# Fitting an antibody to a bacterial N-acetyltransferase domain

A tryptophan sits on a helix of this bacterial N-acetyltransferase domain-containing protein, at a site that also includes acidic side chains and loops bearing arginine and lysine. The binder is an antibody Fv. Every structure and outcome here is a computed prediction, and none comes from an experiment.

Target sequence: MQTIITTARQSFMLRKAKAQDLPDVLDIFDGVVEWLVSIGNAQQWGEVPWSTSARQIDRVSEALALPDAWVVETQDGSVCAAIVMGDAMPYVPLAAQPECYVRLLIVKRGQQYKGIGRQLLAFADQQAKEKGIHHLRLDCYAGGNGNLVKFYQSCGYQSTLSFNDEGWSGQVLERNLG

Starting antibody: VH: QVQLQQSDAELVKPGASVKISCKASGYNIAYGRMHWAKQKPEQGLEWIGYIYPLKDTIKYNEKFKGKATLTADKSSSTAYMQLNSLTSEDSAVYFCKRGILLHWGQGTTLTVSS VL: DIQMTQSPASLSVSVGETVTITCRASENIYDELAWYQQKQGKSPQLLVYAADDLLDGVPSRFSGSGSGTQYSLKINSLQSEDFGSYYCQHYFGDSWTFGGGTRLEIK

The predicted pose of the binder on its target:
């Protein structure tokens, strides 16, 4: 199954993830880690490239193997983003209602990829609706300038639970589709 | 604590070559791009290129292709820049830096004098 | 290549004054712009990234602004430790270019 998503910059192909996508998705994480380090932020995702960490490789591999794992391709076939939906993370309290939980959302750094994150969250809304699910949640890093929290709020999510996991500032956010 | 320690100042004659080192501590140099830049007195900084050992990539500013050669030795955590066929136009302070923005070496002054 | 035009080239000002330094890019750099301070004989020190994000630990009298092709660094109530050279840098795409610099001297 595949579909087209469009931003102000260009159109992209959204398709189901394959096991062969793992190196490309890890490369996206590596690029984001390098950027965060370059601005003094080692607290969100550390300083070690995820492609060199067995733990992070296993984590991403397991996410991409889930039934509702998707990747975004540029017109030349390069993978530039991923989204994975499923059940809530084990450290998040159970929801009182059926939900769609965004377990992973990553976009390659670059101006040409701007807007993909918002389109992937709109896609998550549509996937939830098709399953008769009207409640979405996710969690993100809440430190620094709070930029990730603000991004999700701009996509219609509301902050609910703040948490701290061994010094890591986290924020759960939720969205109701009516 | 990330630190980038560059080799000492060099005084060399025209036509020679020089190899400037940048020893990294507090992280593994393979984990990201090591950039190099040139600064002549009272002029802006010029980007020379980067080496990214984990991804086996090197990129040069076209202006410095043939002038500069970038290498890295992961076992000693040291990046190198060799400058060839030196002229007085190569006299400058040269910096290594980790990534694009935050972490800079202290600079290495190169003087090319006849 | 994207060219960066920085102005003024030098400025003589007194402690307590407000200073504005500007950079113009030859094409849109989408806020991928940094500002550095450099003391004589030292490496550049990052002040601002993403056009207006102040690095932790940099005094709040420094602020960045701008978008598209026009960017500014403002220093309110200049202190004696603020003199030195200032550079803008774009990091848009897979390369980067610095502006020509501004020497800030205390009158």
């Amino acid at each position: 199954m595949q579909t087209i998503i469009t931003t102000a910059r260009q159109s992209f192909m959204l398709r189901k993830a394959k096991a062969q996508d793992l190196p490309d998705v890890l490369d996206i994480f590596d690029g984001v880690v390098e950027w965060l380090v370059s601005i003094g932020n080692a607290q969100q995702w550390g300083e070690v490239p995820w492609s060199t960490s067995a733990r992070q490789i296993d984590r991403v591999s397991e996410a991409l193997a889930l039934p509702d794992a998707w990747v975004v391709e540029t017109q030349d076939g390069s993978v530039c983003a991923a989204i994975v939906m499923g059940d809530a993370m084990p450290y998040v309290p159970l929801a009182a209602q059926p939900e769609c939980y965004v377990r992973l959302l990553i976009v390659k750094r670059g101006q040409q990829y701007k807007g993909i994150g918002r389109q992937l969250l709109a896609f998550a809304d549509q996937q939830a609706k098709e399953k008769g699910i009207h409640h979405l949640r996710l969690d993100c890093y809440a430190g620094g300038n709070g930029n990730l929290v603000k991004f999700y709020q701009s996509c219609g999510y509301q902050s609910t639970l703040s948490f701290n996991d061994e010094g890591w500032s986290g924020q759960v956010l939720e969205r109701n589709l009516g | 604590q990330v630190q980038l320690q560059q080799s000492d100042a060099e005084l060399v004659k025209p036509g020679a070559s020089v190899k400037i080192s940048c020893k990294a501590s507090g992280y593994n140099i393979a984990y990201g791009r090591m950039h190099w830049a040139k600064q002549k007195p009272e002029q802006g900084l010029e980007w020379i290129g980067y080496i990214y050992p984990l991804k086996d990539t090197i990129k040069y500013n076209e202006k410095f292709k043939g002038k500069a050669t970038l290498t890295a030795d992961k076992s000693s955590s040291t990046a190198y820049m060799q400058l060839n066929s030196l002229t007085s136009e190569d006299s400058a302070v040269y910096f290594c830096k980790r990534g694009i923005l935050l972490h800079w070496g202290q600079g290495t002054t190169l003087t090319v004098s006849s | 290549d994207i060219q960066m035009t920085q102005s003024p080239a030098s400025l003589s000002v007194s402690v307590g004054e407000t200073v504005t330094i500007t950079c113009r890019a030859s094409e849109n750099i989408y806020d991928e712009l940094a500002w550095y301070q450099q003391k004589q004989g030292k490496s550049p020190q990052l002040l601002v990234y993403a056009a207006d994000d102040l690095l932790d630990g940099v005094p709040s009298r420094f602020s960045g602004s701008g978008s598209g092709t026009q960017y500014s660094l403002k220093i309110n109530s200049l202190q004696s430790e603020d003199f030195g050279s200032y550079y803008c840098q774009h990091y848009f795409g897979d390369s980067w270019t610095f502006g020509g610099g501004t020497r800030l001297e205390i009158k």

Numbering runs sequentially along each chain, without a standard antibody scheme. Antibody residues are marked heavy-chain or light-chain, and unmarked residues belong to the target. Each round makes replacements in the parent, the best design so far, and is compared with it.

## Around Gln111 and the Trp35 helix

Problem 1. Light-chain Phe92, in CDR-L3, rests against Gln111. What does Phe92Asp do?

Solution. The calculation favors it, and it becomes the parent. The aspartate keeps the contact and adds a hydrogen bond to the Gln111 backbone, while light-chain Tyr30 gains contact with Arg9 and Lys114. A small, acidic hydrogen-bond acceptor probably suits this basic region better than a nonpolar ring.

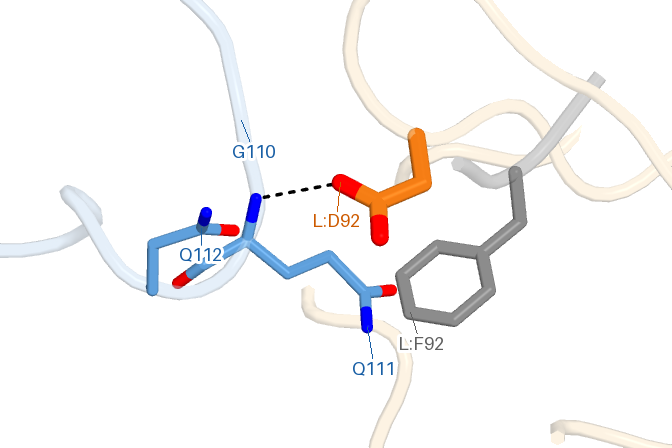
Light-chain Phe92Asp beside Gly110, Gln111 and Gln112, with the old side chain gray, the new one orange and target residues blue. Only one of the repeated predictions is pictured each time, with dashes for its possible hydrogen bonds; the description keeps to bonds found in a majority of the models.

Problem 2. Heavy-chain Arg33 holds Glu34 by a salt bridge and a backbone hydrogen bond, and light-chain Asp92 bonds to Gln111. How does heavy-chain Arg33Phe/light-chain Asp92Tyr fare?

Solution. The pair is strongly disfavored, and no reliable complex emerges. Both replacements trade a charge for an aromatic ring, plausibly undoing two polar anchors, though their separate costs are unknown.

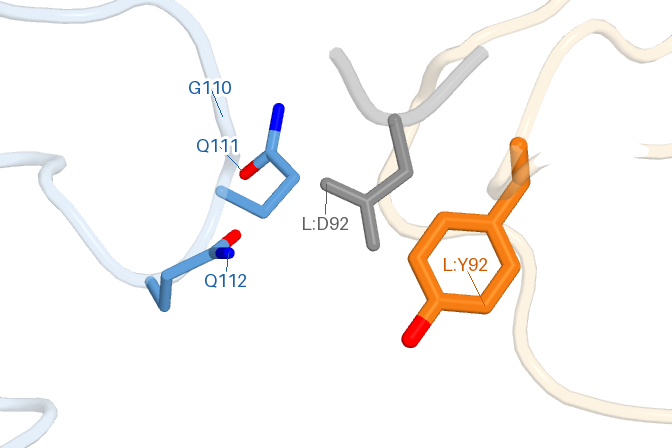
Light-chain Asp92Tyr near Gly110, Gln111 and Gln112.

Problem 3. In CDR-H3, heavy-chain Leu101 touches Trp35 and Ser38, and heavy-chain Leu102 bonds backbone to backbone with Ser38. What follows from heavy-chain Leu101Met/Leu102Tyr with light-chain Asp92Ser, at the Gln111 contact?

Solution. The calculation disfavors the combination. The methionine leaves Trp35 for Ile39 and Gly40, the tyrosine bonds to the Val37 backbone, and the serine still hydrogen-bonds to Gln111. The shifted loop or the lost charge could be responsible.

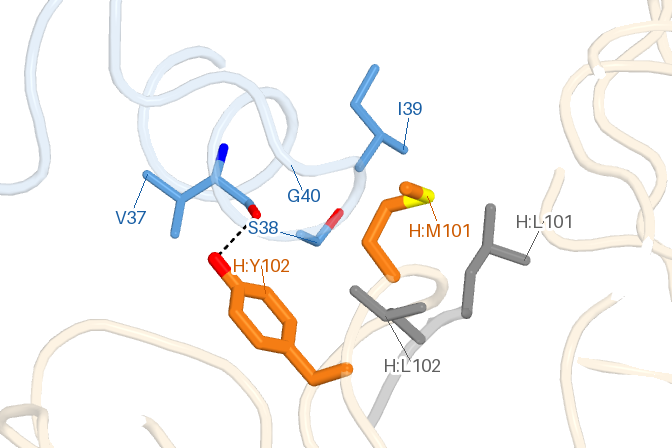
Heavy-chain Leu101Met/Leu102Tyr by Val37, Ser38, Ile39 and Gly40, with the old binder overlaid on the new pose.

Problem 4. Light-chain Tyr49, a framework residue, leans on Ile39. Does Tyr49Trp make a difference?

Solution. The calculation is indifferent, so the parent stays. The larger ring reaches Trp35 as well as Ile39, suggesting that either aromatic covers this nonpolar surface adequately.

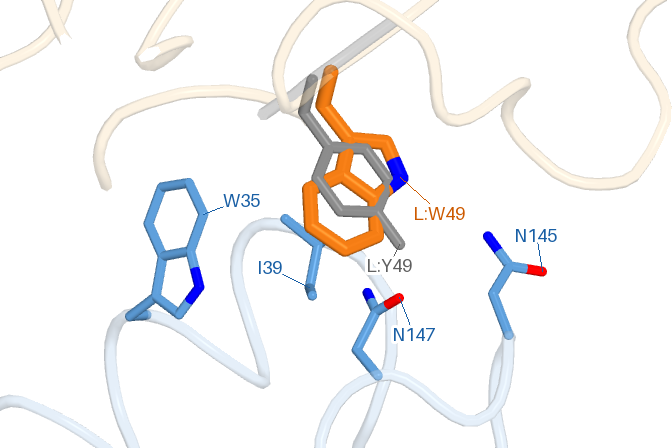
Light-chain Tyr49Trp with Trp35, Ile39, Asn145 and Asn147.

## The interface tyrosines and CDR-H3

Problem 5. Heavy-chain Tyr31 lies against Pro49, heavy-chain Tyr52 grazes Asp30 and Glu34, and heavy-chain Leu102 meets Ser38. What comes of Tyr31Arg/Tyr52Phe/Leu102Thr?

Solution. This set is heavily disfavored, leaving no trustworthy pose to inspect. It puts a charge beside a proline, removes a hydroxyl and shortens a nonpolar side chain, and none of these can be singled out.

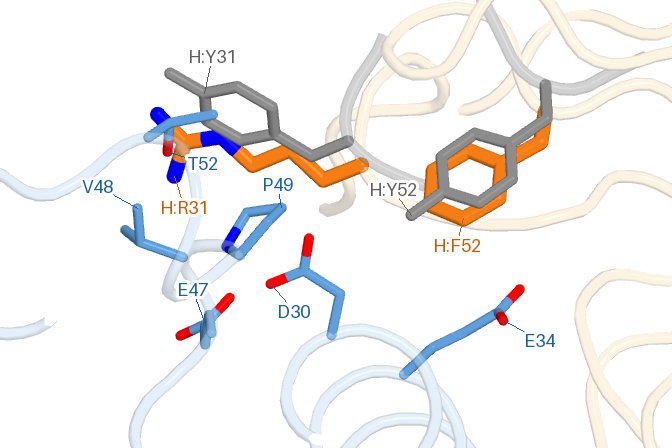
Heavy-chain Tyr31Arg/Tyr52Phe near Asp30, Glu34, Val48 and Pro49.

Problem 6. Light-chain Tyr30 contacts Arg9, Gln111 and Lys114, light-chain Tyr49 contacts Ile39, and light-chain Tyr91 contacts Trp35. What happens with Tyr30Phe/Tyr49Ser/Tyr91Leu?

Solution. The calculation disfavors them by a wide margin. The phenylalanine and leucine keep the old partners, but the serine hardly reaches Ile39. Reduced aromatic cover over Trp35 and Ile39 is one plausible cause.

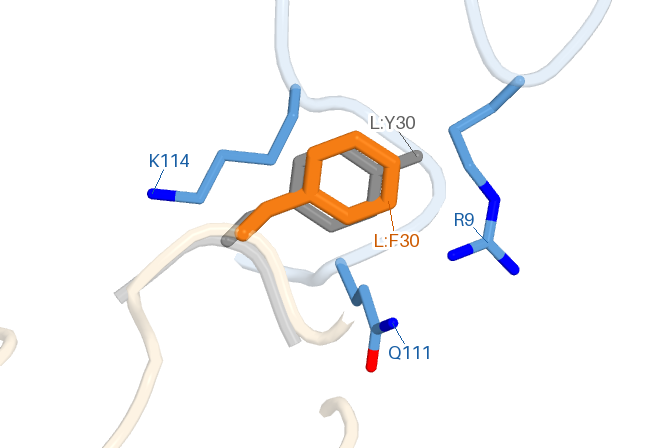
Light-chain Tyr30Phe among Arg9, Gln111 and Lys114.

Problem 7. Heavy-chain Leu101 sits against Trp35 and Ser38. What is the effect of Leu101Arg alone?

Solution. It is disfavored. The arginine hydrogen-bonds to the backbones of Ser38 and Ile39 but abandons Trp35, and heavy-chain Leu102 loses its own bond to Ser38. Methionine also left Trp35, so leucine's shape may matter more here than extra hydrogen bonds.

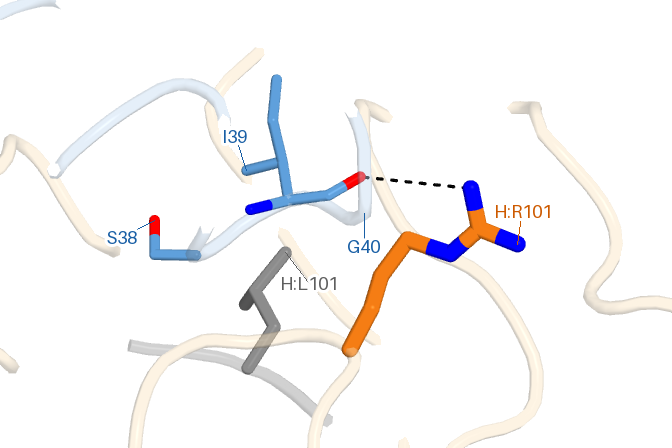
Heavy-chain Leu101Arg by Ser38, Ile39 and Gly40, with the old binder superimposed on the new pose.

Problem 8. Heavy-chain Gly99 only brushes Glu34. How is Gly99Ser received?

Solution. It is neither favored nor disfavored, and the parent is kept. The serine settles against Glu34, so there seems to be room for a small side chain but little reward.

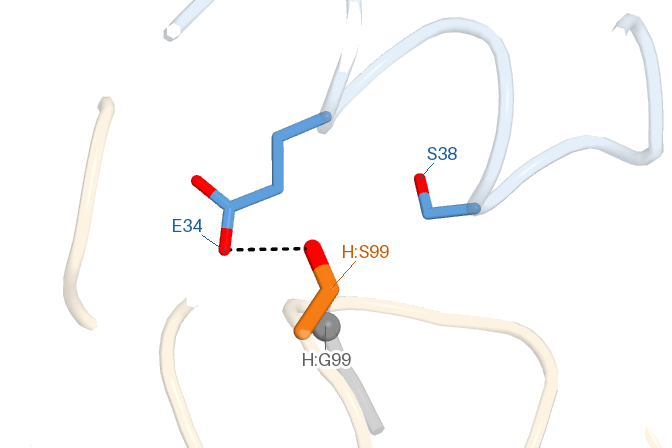
Heavy-chain Gly99Ser near Glu34 and Ser38.

Problem 9. In the parent, heavy-chain Arg98 makes only glancing contact with Val37 and Glu47. What about Arg98His?

Solution. The calculation disfavors it. The histidine finds no lasting partner, and light-chain Asp92 loses its bond to the Gln111 backbone. The arginine formed a salt bridge with Glu47 in the starting design, so its reach and charge may help position the antibody.

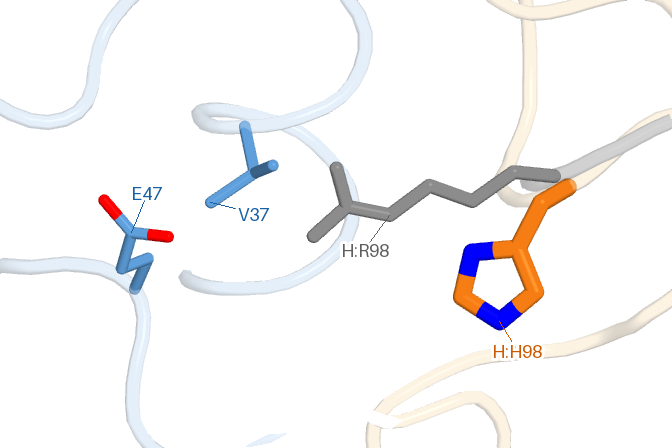
Heavy-chain Arg98His with Val37 and Glu47.

## The charged patches and Ile39

Problem 10. Heavy-chain Tyr31 touches Pro49, while heavy-chain Lys55 forms salt bridges with Asp27 and Asp30 and a hydrogen bond with Ser51. Where does Tyr31Gln/Lys55Arg lead?

Solution. The design comes out about level, and the parent remains. Glutamine still touches Pro49, and arginine keeps both salt bridges, though not the Ser51 bond. Either basic side chain appears to serve the acidic pair.

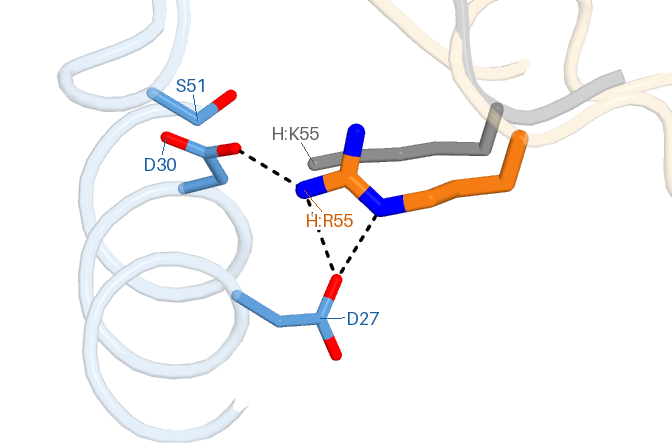
Heavy-chain Lys55Arg facing Asp27, Asp30 and Ser51.

Problem 11. Heavy-chain Tyr31 lies on Pro49, and light-chain Tyr30 on Arg9, Gln111 and Lys114. How does heavy-chain Tyr31Asp/light-chain Tyr30Asp compare?

Solution. The calculation shows no real preference, and neither replacement is kept. The heavy-chain aspartate retains Pro49. The light-chain one still touches Lys114 and gains a salt bridge with Arg9 but lets go of Gln111, perhaps an even exchange.

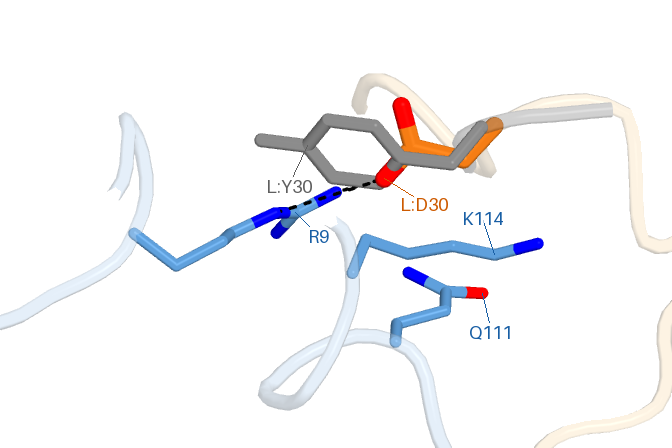
Light-chain Tyr30Asp beside Arg9, Gln111 and Lys114.

Problem 12. Light-chain Glu32, in CDR-L1, forms salt bridges with Arg109 and Lys114. What does Glu32Trp bring?

Solution. This single replacement is strongly disfavored, and the complex can no longer be modelled with confidence. A bulky neutral ring probably both crowds the basic residues and deprives them of a countercharge.

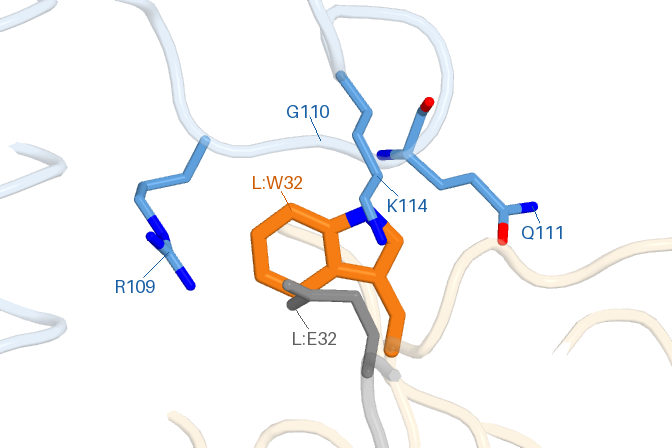
Light-chain Glu32Trp near Arg109, Gly110, Gln111 and Lys114.

Problem 13. Light-chain Tyr49 covers Ile39. What is the verdict on Tyr49Arg?

Solution. It is disfavored by the calculation. The arginine touches Ile39 and bonds to its backbone, but heavy-chain Leu101 slips off Trp35 and heavy-chain Leu102 loses its Ser38 bond. Given the tryptophan and serine variants, an aromatic ring here likely helps keep CDR-H3 seated.

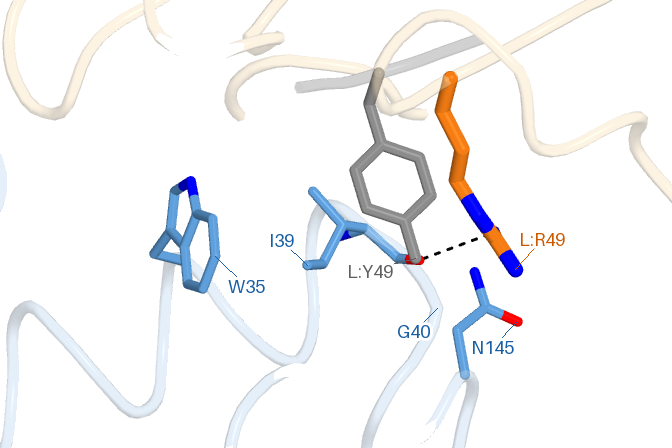
Light-chain Tyr49Arg with Trp35, Ile39, Gly40 and Asn145.

## Across the helix to Pro49

Problem 14. Heavy-chain Leu101 and light-chain Tyr91 both touch Trp35, and light-chain Ile29 skims Gln111. What results from heavy-chain Leu101Ile with light-chain Ile29Tyr/Tyr91Asn?

Solution. The calculation sharply disfavors the trio and yields no dependable pose. Altering two partners of Trp35 could explain this, but so could the larger residue in CDR-L1.

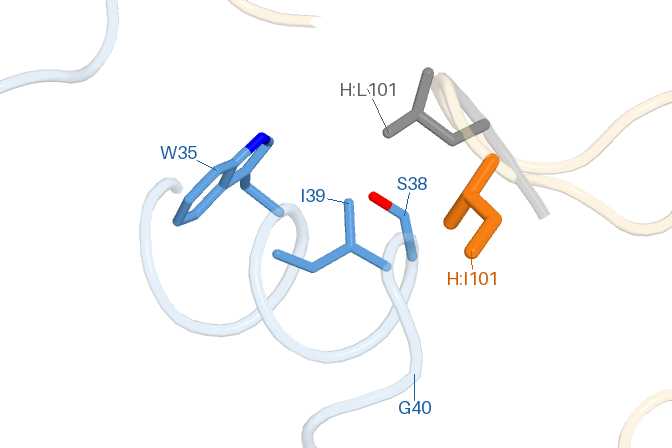
Heavy-chain Leu101Ile by Trp35, Ser38, Ile39 and Gly40.

Problem 15. Heavy-chain Tyr31 meets Pro49. How does Tyr31Lys do on its own?

Solution. It is disfavored. The lysine still touches Pro49, so the contacts offer no explanation. Glutamine and aspartate were tolerated in their combinations, whereas the arginine combination fared badly, which hints that positive charge is unwelcome here.

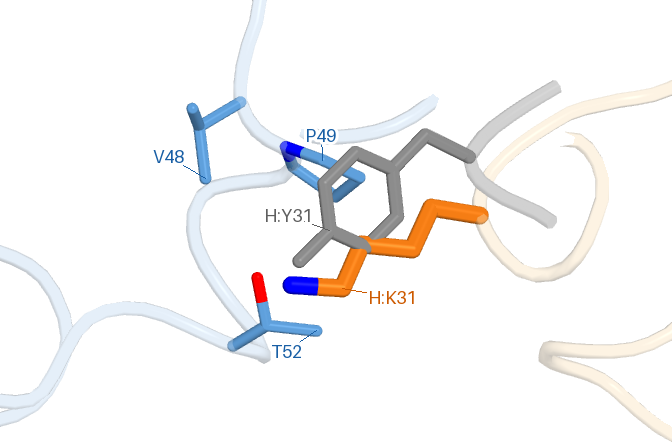
Heavy-chain Tyr31Lys near Val48, Pro49 and Thr52.

Problem 16. Heavy-chain Tyr52 grazes Asp30 and Glu34, and light-chain Glu32 pairs with Arg109 and Lys114. What does heavy-chain Tyr52Arg/light-chain Glu32Asp do?

Solution. The calculation favors the pair, which becomes the parent. The arginine forms a salt bridge with Asp27, although heavy-chain Lys55 releases Asp30. The shorter aspartate keeps only the bridge to Lys114. Matching charges on both patches probably helps, but the credit cannot be divided.

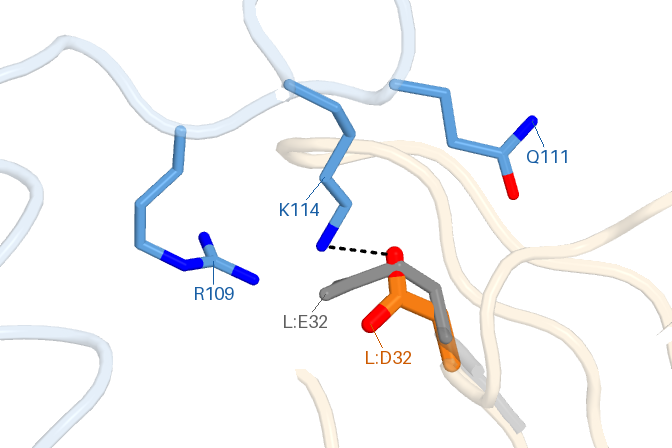
Light-chain Glu32Asp with Arg109, Gln111 and Lys114.

Problem 17. Heavy-chain Gly32 is just within reach of Glu34, heavy-chain Ile100 brushes Ser38 and Arg109, and light-chain Gly93 makes a backbone hydrogen bond to Arg109. What follows from heavy-chain Gly32Phe/Ile100Thr with light-chain Gly93Glu?

Solution. The set is favored and carried forward. The phenylalanine nestles against Val33, Glu34, Val37 and Pro49, and the threonine meets Trp35. The glutamate loses the backbone bond and only skirts Lys108, Arg109 and Tyr113. Filling the largely nonpolar space beside the helix is an appealing explanation, though no variant tests it alone.

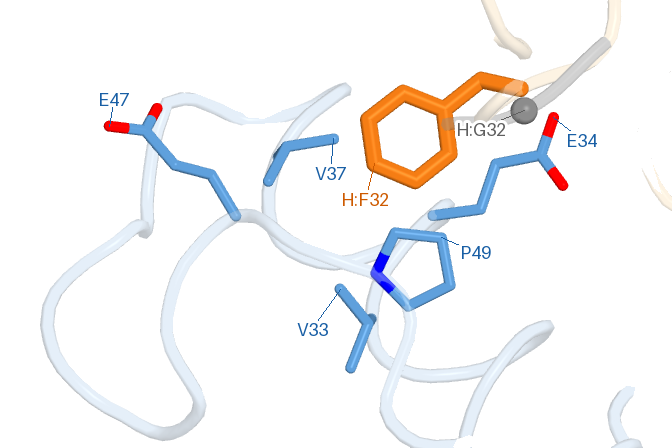
Heavy-chain Gly32Phe among Val33, Glu34, Val37, Glu47 and Pro49.

## The whole interface

The best design is the product of round 17, strongly favored over the start and modelled with a confident interface. It carries heavy-chain Gly32Phe/Tyr52Arg/Ile100Thr and light-chain Glu32Asp/Phe92Asp/Gly93Glu.

Final antibody: VH: QVQLQQSDAELVKPGASVKISCKASGYNIAYFRMHWAKQKPEQGLEWIGYIRPLKDTIKYNEKFKGKATLTADKSSSTAYMQLNSLTSEDSAVYFCKRGTLLHWGQGTTLTVSS VL: DIQMTQSPASLSVSVGETVTITCRASENIYDDLAWYQQKQGKSPQLLVYAADDLLDGVPSRFSGSGSGTQYSLKINSLQSEDFGSYYCQHYDEDSWTFGGGTRLEIK

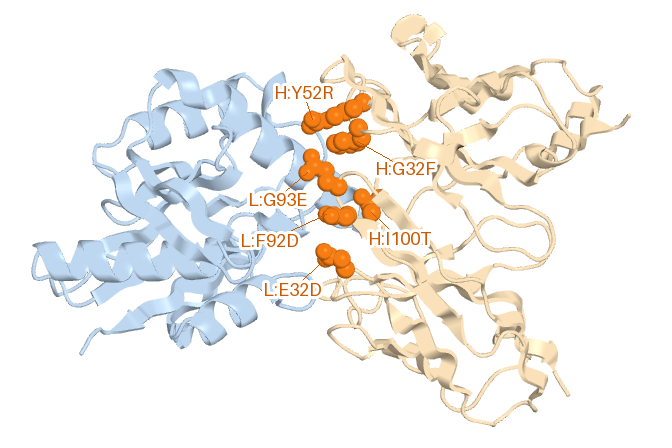
The final complex, with the target pale blue, the binder pale orange and side chains that differ from the start as orange spheres.

The predictions favor a nonpolar center between oppositely charged flanks. At the center, Trp35 is covered by heavy-chain Leu101 and Thr100 and by light-chain Tyr91. Ile39 takes an aromatic at light-chain position 49, and Ser38 bonds to the backbone of heavy-chain Leu102. The best design also sets heavy-chain Phe32 against Val33, Val37 and Pro49.

On the acidic flank, they favor basic residues: heavy-chain Arg33 for Glu34, heavy-chain Arg52 and a lysine or arginine at heavy-chain position 55 for Asp27, and heavy-chain Arg98 left in place. On the basic flank, they favor an acid at light-chain position 32 for Lys114 and an aspartate at light-chain position 92 for the Gln111 backbone.

The predictions argue against a bulky ring in place of the acid facing Lys114, arginine at heavy-chain position 101 or light-chain position 49, and lysine at heavy-chain position 31. A new hydrogen bond is not expected to pay if it unsettles the packing around Trp35.